# Side-chain swaps in a minibinder against a bacterial thioredoxin-like protein

The target is a bacterial thioredoxin-like fold domain-containing protein.

Target sequence: MKQLCILFLILFQMSCSNLSPAEQELRKTIDKHLCYDLLETVRQGNTFLTLEELRQQYDYLSVVYLQNGCRPCYPKFIEWQQMADSLHYPDNYSVLFVIQGNSYEGFMNEVLNIDYVKDRYYIIMDPEFKFLEANKDIPRWIIDALVLIDAENKIMMVRAPWLNEKIA

Starting binder: MTYDEKYEEVLRQAPPDVARILREGREALDAVARRNGGLTKREEDYFEYFLLLAQMFIVQGEPNLAESVEDRKWQLLEILQ

Structure prediction before any mutation:
Amino acid sequence: MKQLCILFLILFQMSCSNLSPAEQELRKTIDKHLCYDLLETVRQGNTFLTLEELRQQYDYLSVVYLQNGCRPCYPKFIEWQQMADSLHYPDNYSVLFVIQGNSYEGFMNEVLNIDYVKDRYYIIMDPEFKFLEANKDIPRWIIDALVLIDAENKIMMVRAPWLNEKIA
Amino acid sequence: MTYDEKYEEVLRQAPPDVARILREGREALDAVARRNGGLTKREEDYFEYFLLLAQMFIVQGEPNLAESVEDRKWQLLEILQ
């Protein structure tokens, strides 16, 4: 009985897509357009630019969604900044942080209370939740995991540790 | 840095089970190159970003490293079909 159930589960997985529900959801997300029709003000520290100017510089972006007031978001922001000290990124790649909240200064004050960061990457403040609203058809766990987009804003890959249900 | 140079860099950082997964991804890319008589820029870029994500997992100390890199290989293989 138990061995037949295990064999059936194995055969079912091989007969279908060999994908968990999360993997199937991720597959449906690849090549969708990530919408970030946000306020057009992008900043790198105290330097401001338009989204058009940003996309002309980089063919690929990792889009990282954070929220002001989210305590884990500040270390996550710092970690992204610090990884660049030890990794060789392609010249045509960068990171865009979309931060829900009213105050860039408030967010950065919390970050700087934890550690020093350089102004390496790009930030858009999203006080009105426009990013989540525009991307309602993308599962929230995928947005929270990080998405890599191409020059046409299509999702290429997702950094998601949960694809294997055996991972705790 | 070329994707080939990136591949060798990440391979040197990888534990043995991750290194196997990286080689499987490289073999898939090479098969596309043979089938098509070369690679498009987009195919090279997908492989380079597969390597970048694997390297991020290594540097961050991802708890289930091999499984996380295996899942990224799956994404690469899907794109390369």

Every structure and outcome below comes from computational prediction, and none has been measured.

## 1. Q60D and R72L

In silico, Q60D with R72L should raise affinity for the target. In binder helix 3, Gln60 hydrogen-bonds to target Glu79 and Arg159; Asp60 forms a salt bridge with the arginine but sits near the like-charged glutamate. In helix 4, Leu72 gives up a hydrogen bond to the backbone of target Val158, while other binder residues gain contacts with target Pro161. Neither swap can be credited alone. This candidate becomes the working design.

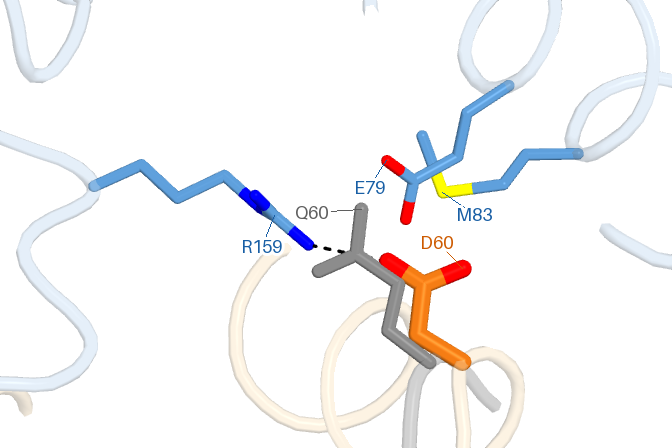
Q60D, with the old side chain gray, the new one orange, and target Glu79, Met83 and Arg159 blue. Here and below, any dashes link polar atoms that lie close in one sampled model; the text goes by what most predictions agree on, which may be fewer bonds.

## 2. D60Y, W74D and I79V

Given D60Y, W74D and I79V, predicted binding stays about level. Binder Tyr60 trades the salt bridge for packing on target Met83 and hydrogen bonds to the target backbone. In helix 4, Asp74 loses the tryptophan's packing on target Leu19, Glu23 and Leu26, and position 79 makes little contact either way. Gains and losses may cancel, and the working design stands.

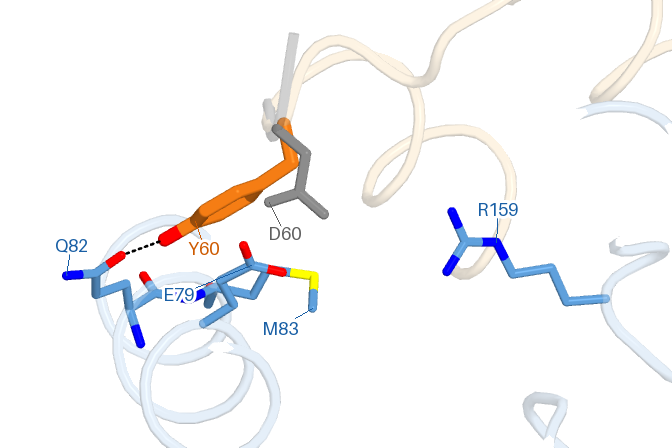
D60Y beside target Glu79, Gln82, Met83 and Arg159.

## 3. F57S and D60Q

Binding after F57S and D60Q is predicted to be much stronger. Binder Ser57 hydrogen-bonds to target Arg159, against which the phenylalanine only packs. The restored Gln60 bonds to both target Glu79 and Arg159, and binder Glu62 gains a salt bridge to that arginine. Together, the swaps plausibly give Arg159 polar partners without repelling Glu79. Both are carried forward.

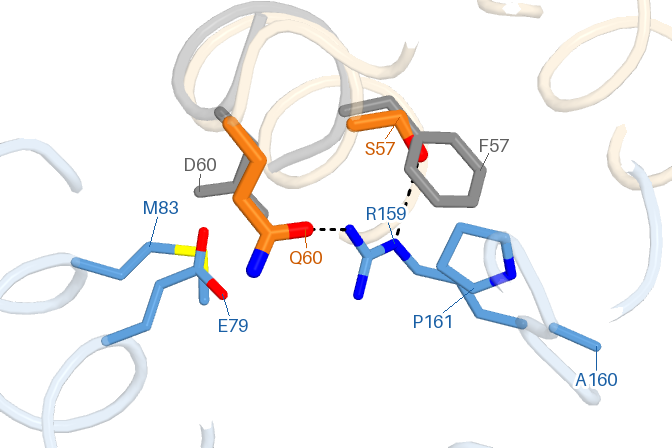
F57S and D60Q with target Glu79, Met83, Arg159 and Pro161.

## 4. Q55L and Q60E

In the variant with Q55L and Q60E, the modelled association is far weaker than in the working design. Binder residue 55 rests on target Leu87 either way. Binder Glu60 forms a salt bridge with target Arg159 but replaces a hydrogen bond to target Glu79 with a like-charge pairing. Repulsion is a plausible cause, perhaps masked by R72L in candidate 1, although Q55L may contribute. Neither swap is kept.

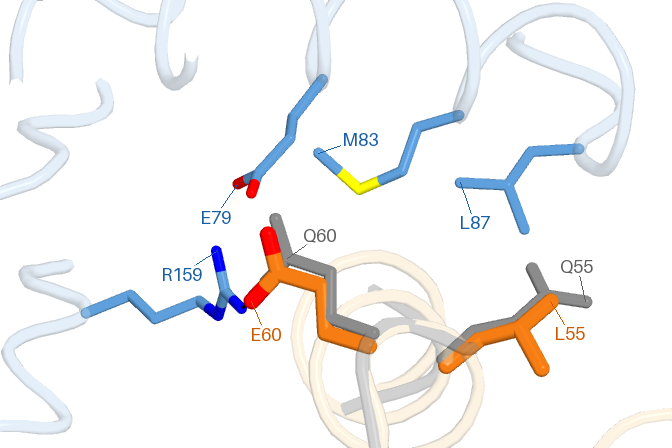
Q55L and Q60E near target Glu79, Leu87 and Arg159.

## 5. Y49R, E62K and E78K

Computed affinity following Y49R, E62K and E78K turns out much lower. Binder Tyr49, in helix 3, nestles among target Tyr60, Pro90, Tyr93 and Leu148; arginine abandons this hydrophobic patch for target Asp31. Binder Lys62 loses the salt bridge to target Arg159, and Lys78 pairs with target Glu23 instead of Arg27. The whole binder shifts, so blame is hard to assign. The candidate is set aside.

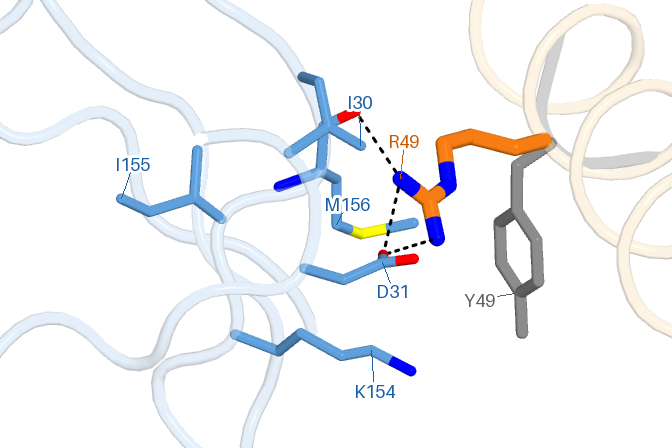
Y49R near target Asp31, Lys154 and Met156, with the old binder overlaid on the new pose.

## 6. L52S and W74D

In silico, L52S with W74D should sharply lower affinity. The binder cannot be placed reliably, so its new contacts are unknown. In the working design, Leu52 lies against target Tyr89 and Tyr93, and Trp74 against target Leu19, Glu23 and Leu26. Since candidate 2 tolerates W74D, suspicion falls on the small, polar serine. Both swaps are dropped.

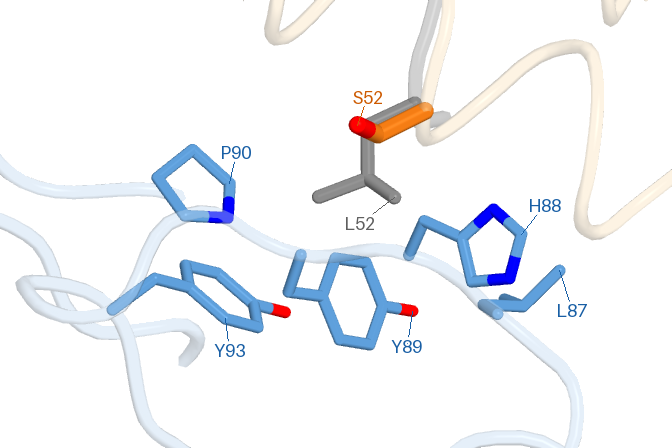
The L52S site with target Tyr89, Pro90 and Tyr93.

## 7. Y46A, E48F and W74F

Given Y46A, E48F and W74F, predicted binding rises. In binder helix 3, Ala46 gives up most contact with target Met156, while Phe48 reaches target Pro90, where the glutamate has no lasting contact. Binder Phe74 still covers target Leu19 and Glu23. Aromatic rings pack well against proline, which may explain the gain, but no swap is tested alone. All three enter the working design.

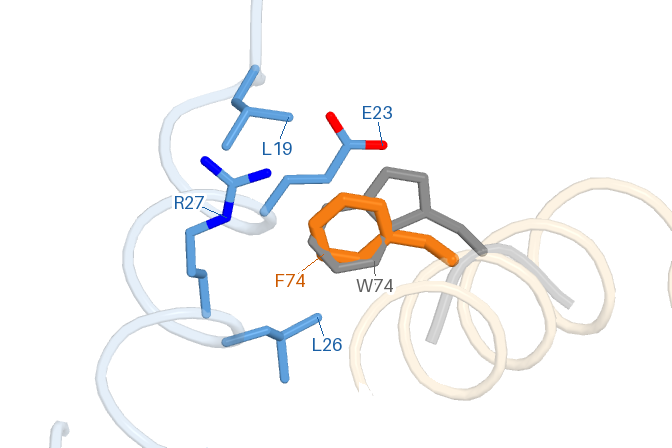
W74F beside target Leu19, Glu23, Leu26 and Arg27.

## 8. Y49Q and N64Q

Binding after Y49Q and N64Q is expected to be weaker. Binder Gln49 still touches target Tyr93 and Leu148 but loses Tyr60, suggesting that an amide fills this patch less well than a ring. In the binder's loop, Gln64 loses the asparagine's hydrogen bond to the backbone of target Asn164. The working design is unchanged.

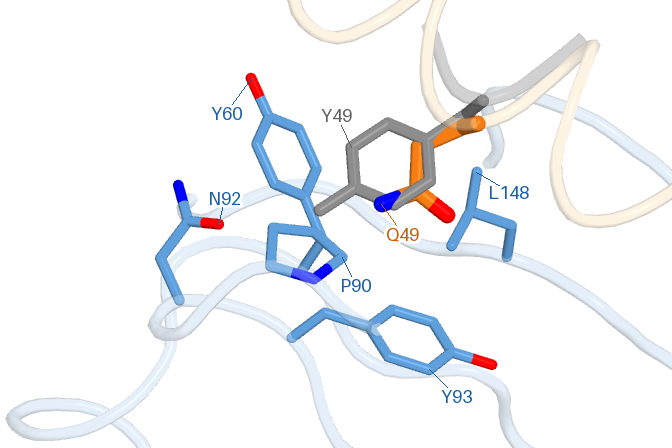
Y49Q among target Tyr60, Tyr93 and Leu148.

## 9. Y49F and D71L

With Y49F and D71L, the modelled association is about as strong as in the working design. Binder Phe49 keeps the tyrosine's packing partners and adds target Pro90, so the hydroxyl appears dispensable. Binder Leu71 sheds both a hydrogen bond to target Asn164 and a like charge near target Glu23, settling against target Leu26. Neither swap is adopted.

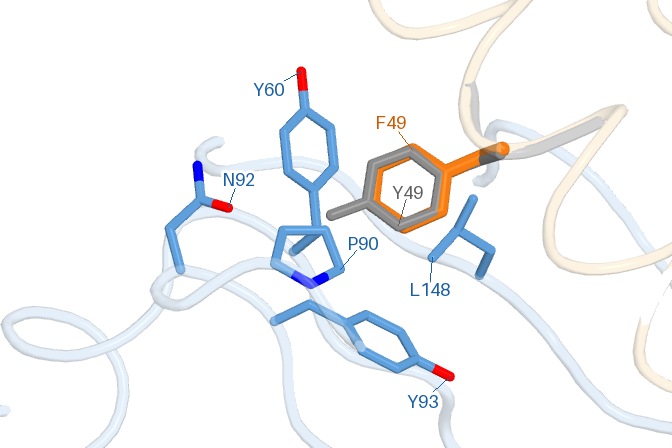
Y49F among target Tyr60, Pro90, Tyr93 and Leu148.

## 10. Y49Q and E78L

Computed affinity following Y49Q and E78L turns out lower. Binder Gln49 again loses target Tyr60. Binder Leu78 touches target Met14 and Arg27 but cannot keep the salt bridge to the latter. Two weaker predictions sharing Y49Q implicate that swap, although each also loses a polar contact elsewhere. The working design stands.

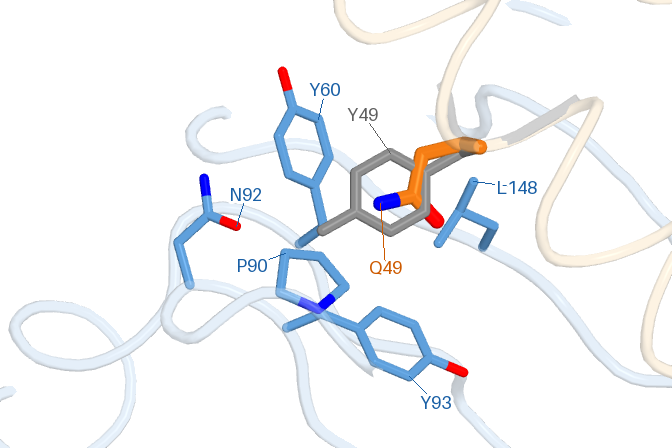
Y49Q with target Tyr60, Pro90, Tyr93 and Leu148.

## 11. Q60K and N64T

In silico, Q60K with N64T should not appreciably alter affinity. Binder Lys60 exchanges hydrogen bonds to target Glu79 and Arg159 for a salt bridge with Glu79, and still lies against target Met83. Binder Thr64 loses the bond to target Asn164. The new charge pair may offset these losses. Neither swap is retained.

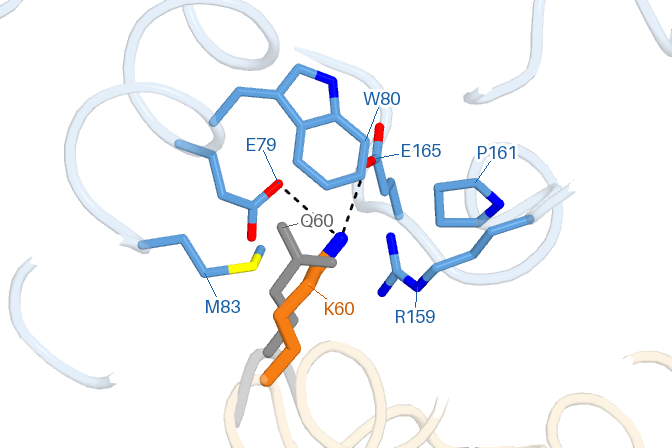
Q60K near target Glu79, Met83 and Arg159.

## 12. L52F and S68T

Given L52F and S68T, predicted binding stays roughly level. Binder Phe52 keeps target Tyr89 and Tyr93 and extends to Leu87 and Pro90, while binder Thr68 loses the serine's hydrogen bond to target Asn164. A larger hydrophobic side chain seems to fit at position 52, but the pair is not carried forward.

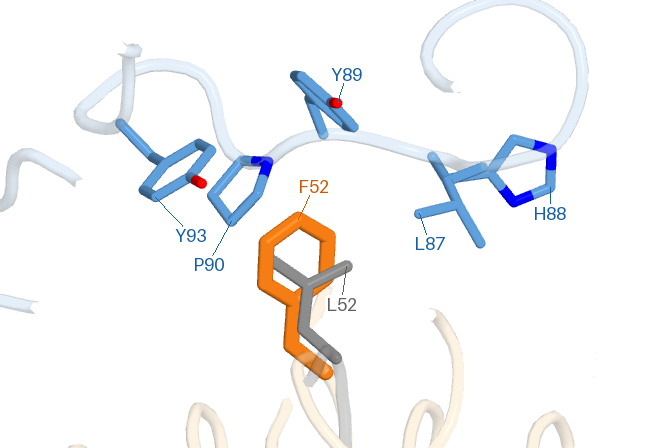
L52F beside target Leu87, Tyr89, Pro90 and Tyr93.

## 13. Y49V and Q60A

Binding after Y49V and Q60A is predicted to be weaker. Binder Val49 touches target Leu148, Met156 and Met157 but no longer reaches Tyr60 or Tyr93. Binder Ala60 has no amide to bond with target Glu79 and Arg159. Either shortening could account for the decline, and both are discarded.

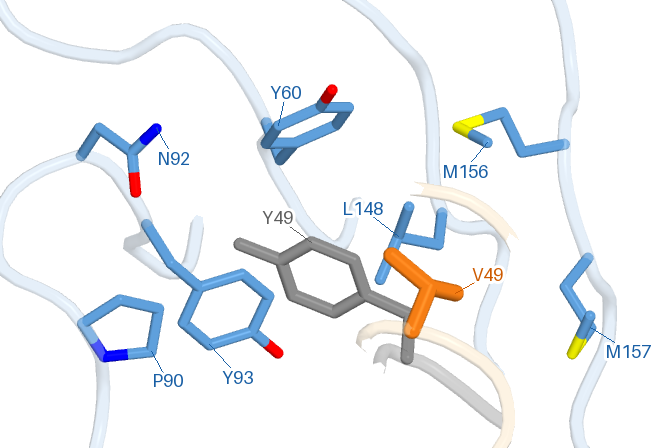
Y49V with target Tyr60, Tyr93, Leu148, Met156 and Met157.

## 14. L53M and E62D

In the variant with L53M and E62D, modelled binding is about as strong as in the working design, which stays in place. Binder Met53 retains the leucine's contacts with target Leu146, Met157 and Arg159 and adds Leu148. Binder Asp62 preserves the salt bridge to target Arg159. Both swaps appear to conserve the relevant chemistry.

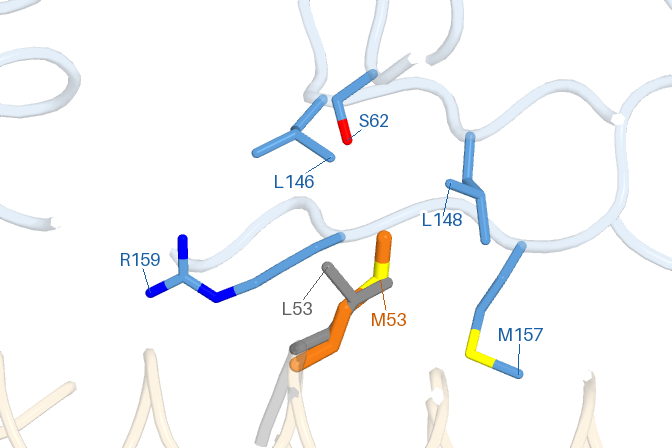
L53M among target Leu146, Leu148, Met157 and Arg159.

## 15. Y49K, L52Y and S68N

Computed affinity following Y49K, L52Y and S68N turns out far lower. No reliable binding arrangement emerges, so contacts cannot explain the result. Binder Lys49 would put a charge where a ring meets target Tyr60, Tyr93 and Leu148, a plausible penalty. The other swaps could disturb packing on target Tyr89 and bonding to target Asn164. None is kept.

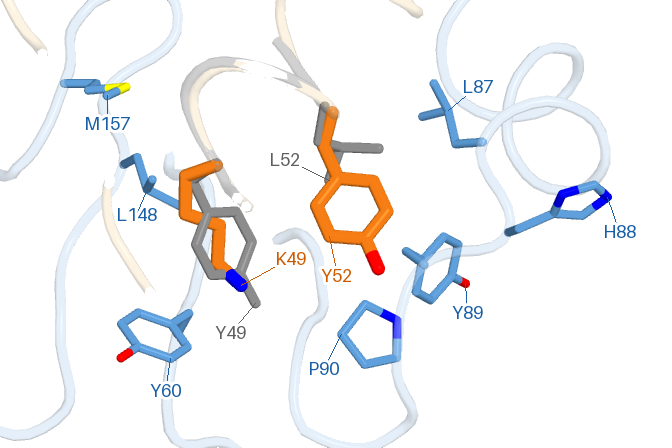
The Y49K and L52Y sites with target Tyr60, Tyr89 and Leu148.

## 16. Y49F and E62D

In silico, Y49F with E62D should leave affinity essentially unchanged. Binder Phe49 again packs among target Tyr60, Pro90, Tyr93 and Leu148, and binder Asp62 still pairs with target Arg159. This agrees with candidates 9 and 14, and the working design stands.

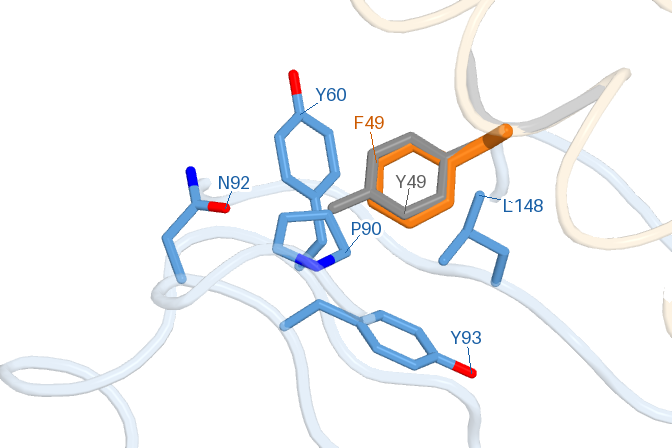
Y49F beside target Tyr60, Pro90, Tyr93 and Leu148.

## What the target favors

Candidate 7 ranks best overall and is predicted to bind far more strongly than the start, from which it differs by Y46A, E48F, F57S, R72L and W74F.

Final binder: MTYDEKYEEVLRQAPPDVARILREGREALDAVARRNGGLTKREEDAFFYFLLLAQMSIVQGEPNLAESVEDLKFQLLEILQ

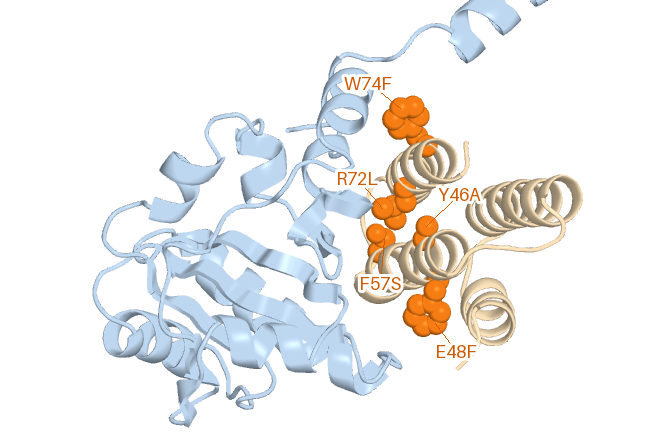
The final complex, with the target pale blue, the binder pale orange and side chains that differ from the start as orange spheres.

The predictions favor a hydrophobic face on binder helix 3: tyrosine or phenylalanine at 49 against target Tyr60, Tyr93 and Leu148, leucine or phenylalanine at 52, and leucine or methionine at 53. The best design also places Phe48 on target Pro90 and, from helix 4, Leu72 on target Met157, Phe74 on target Leu19 and Glu78 opposite target Arg27.

Around target Arg159, they favor polar binder residues: serine at 57, an acid at 62, and glutamine at 60, which also satisfies target Glu79. Lysine at 60 appears tolerable.

They disfavor charged or other nonaromatic residues at binder position 49, serine at 52 and glutamate at 60. Because every candidate combines swaps, each of these preferences remains an inference.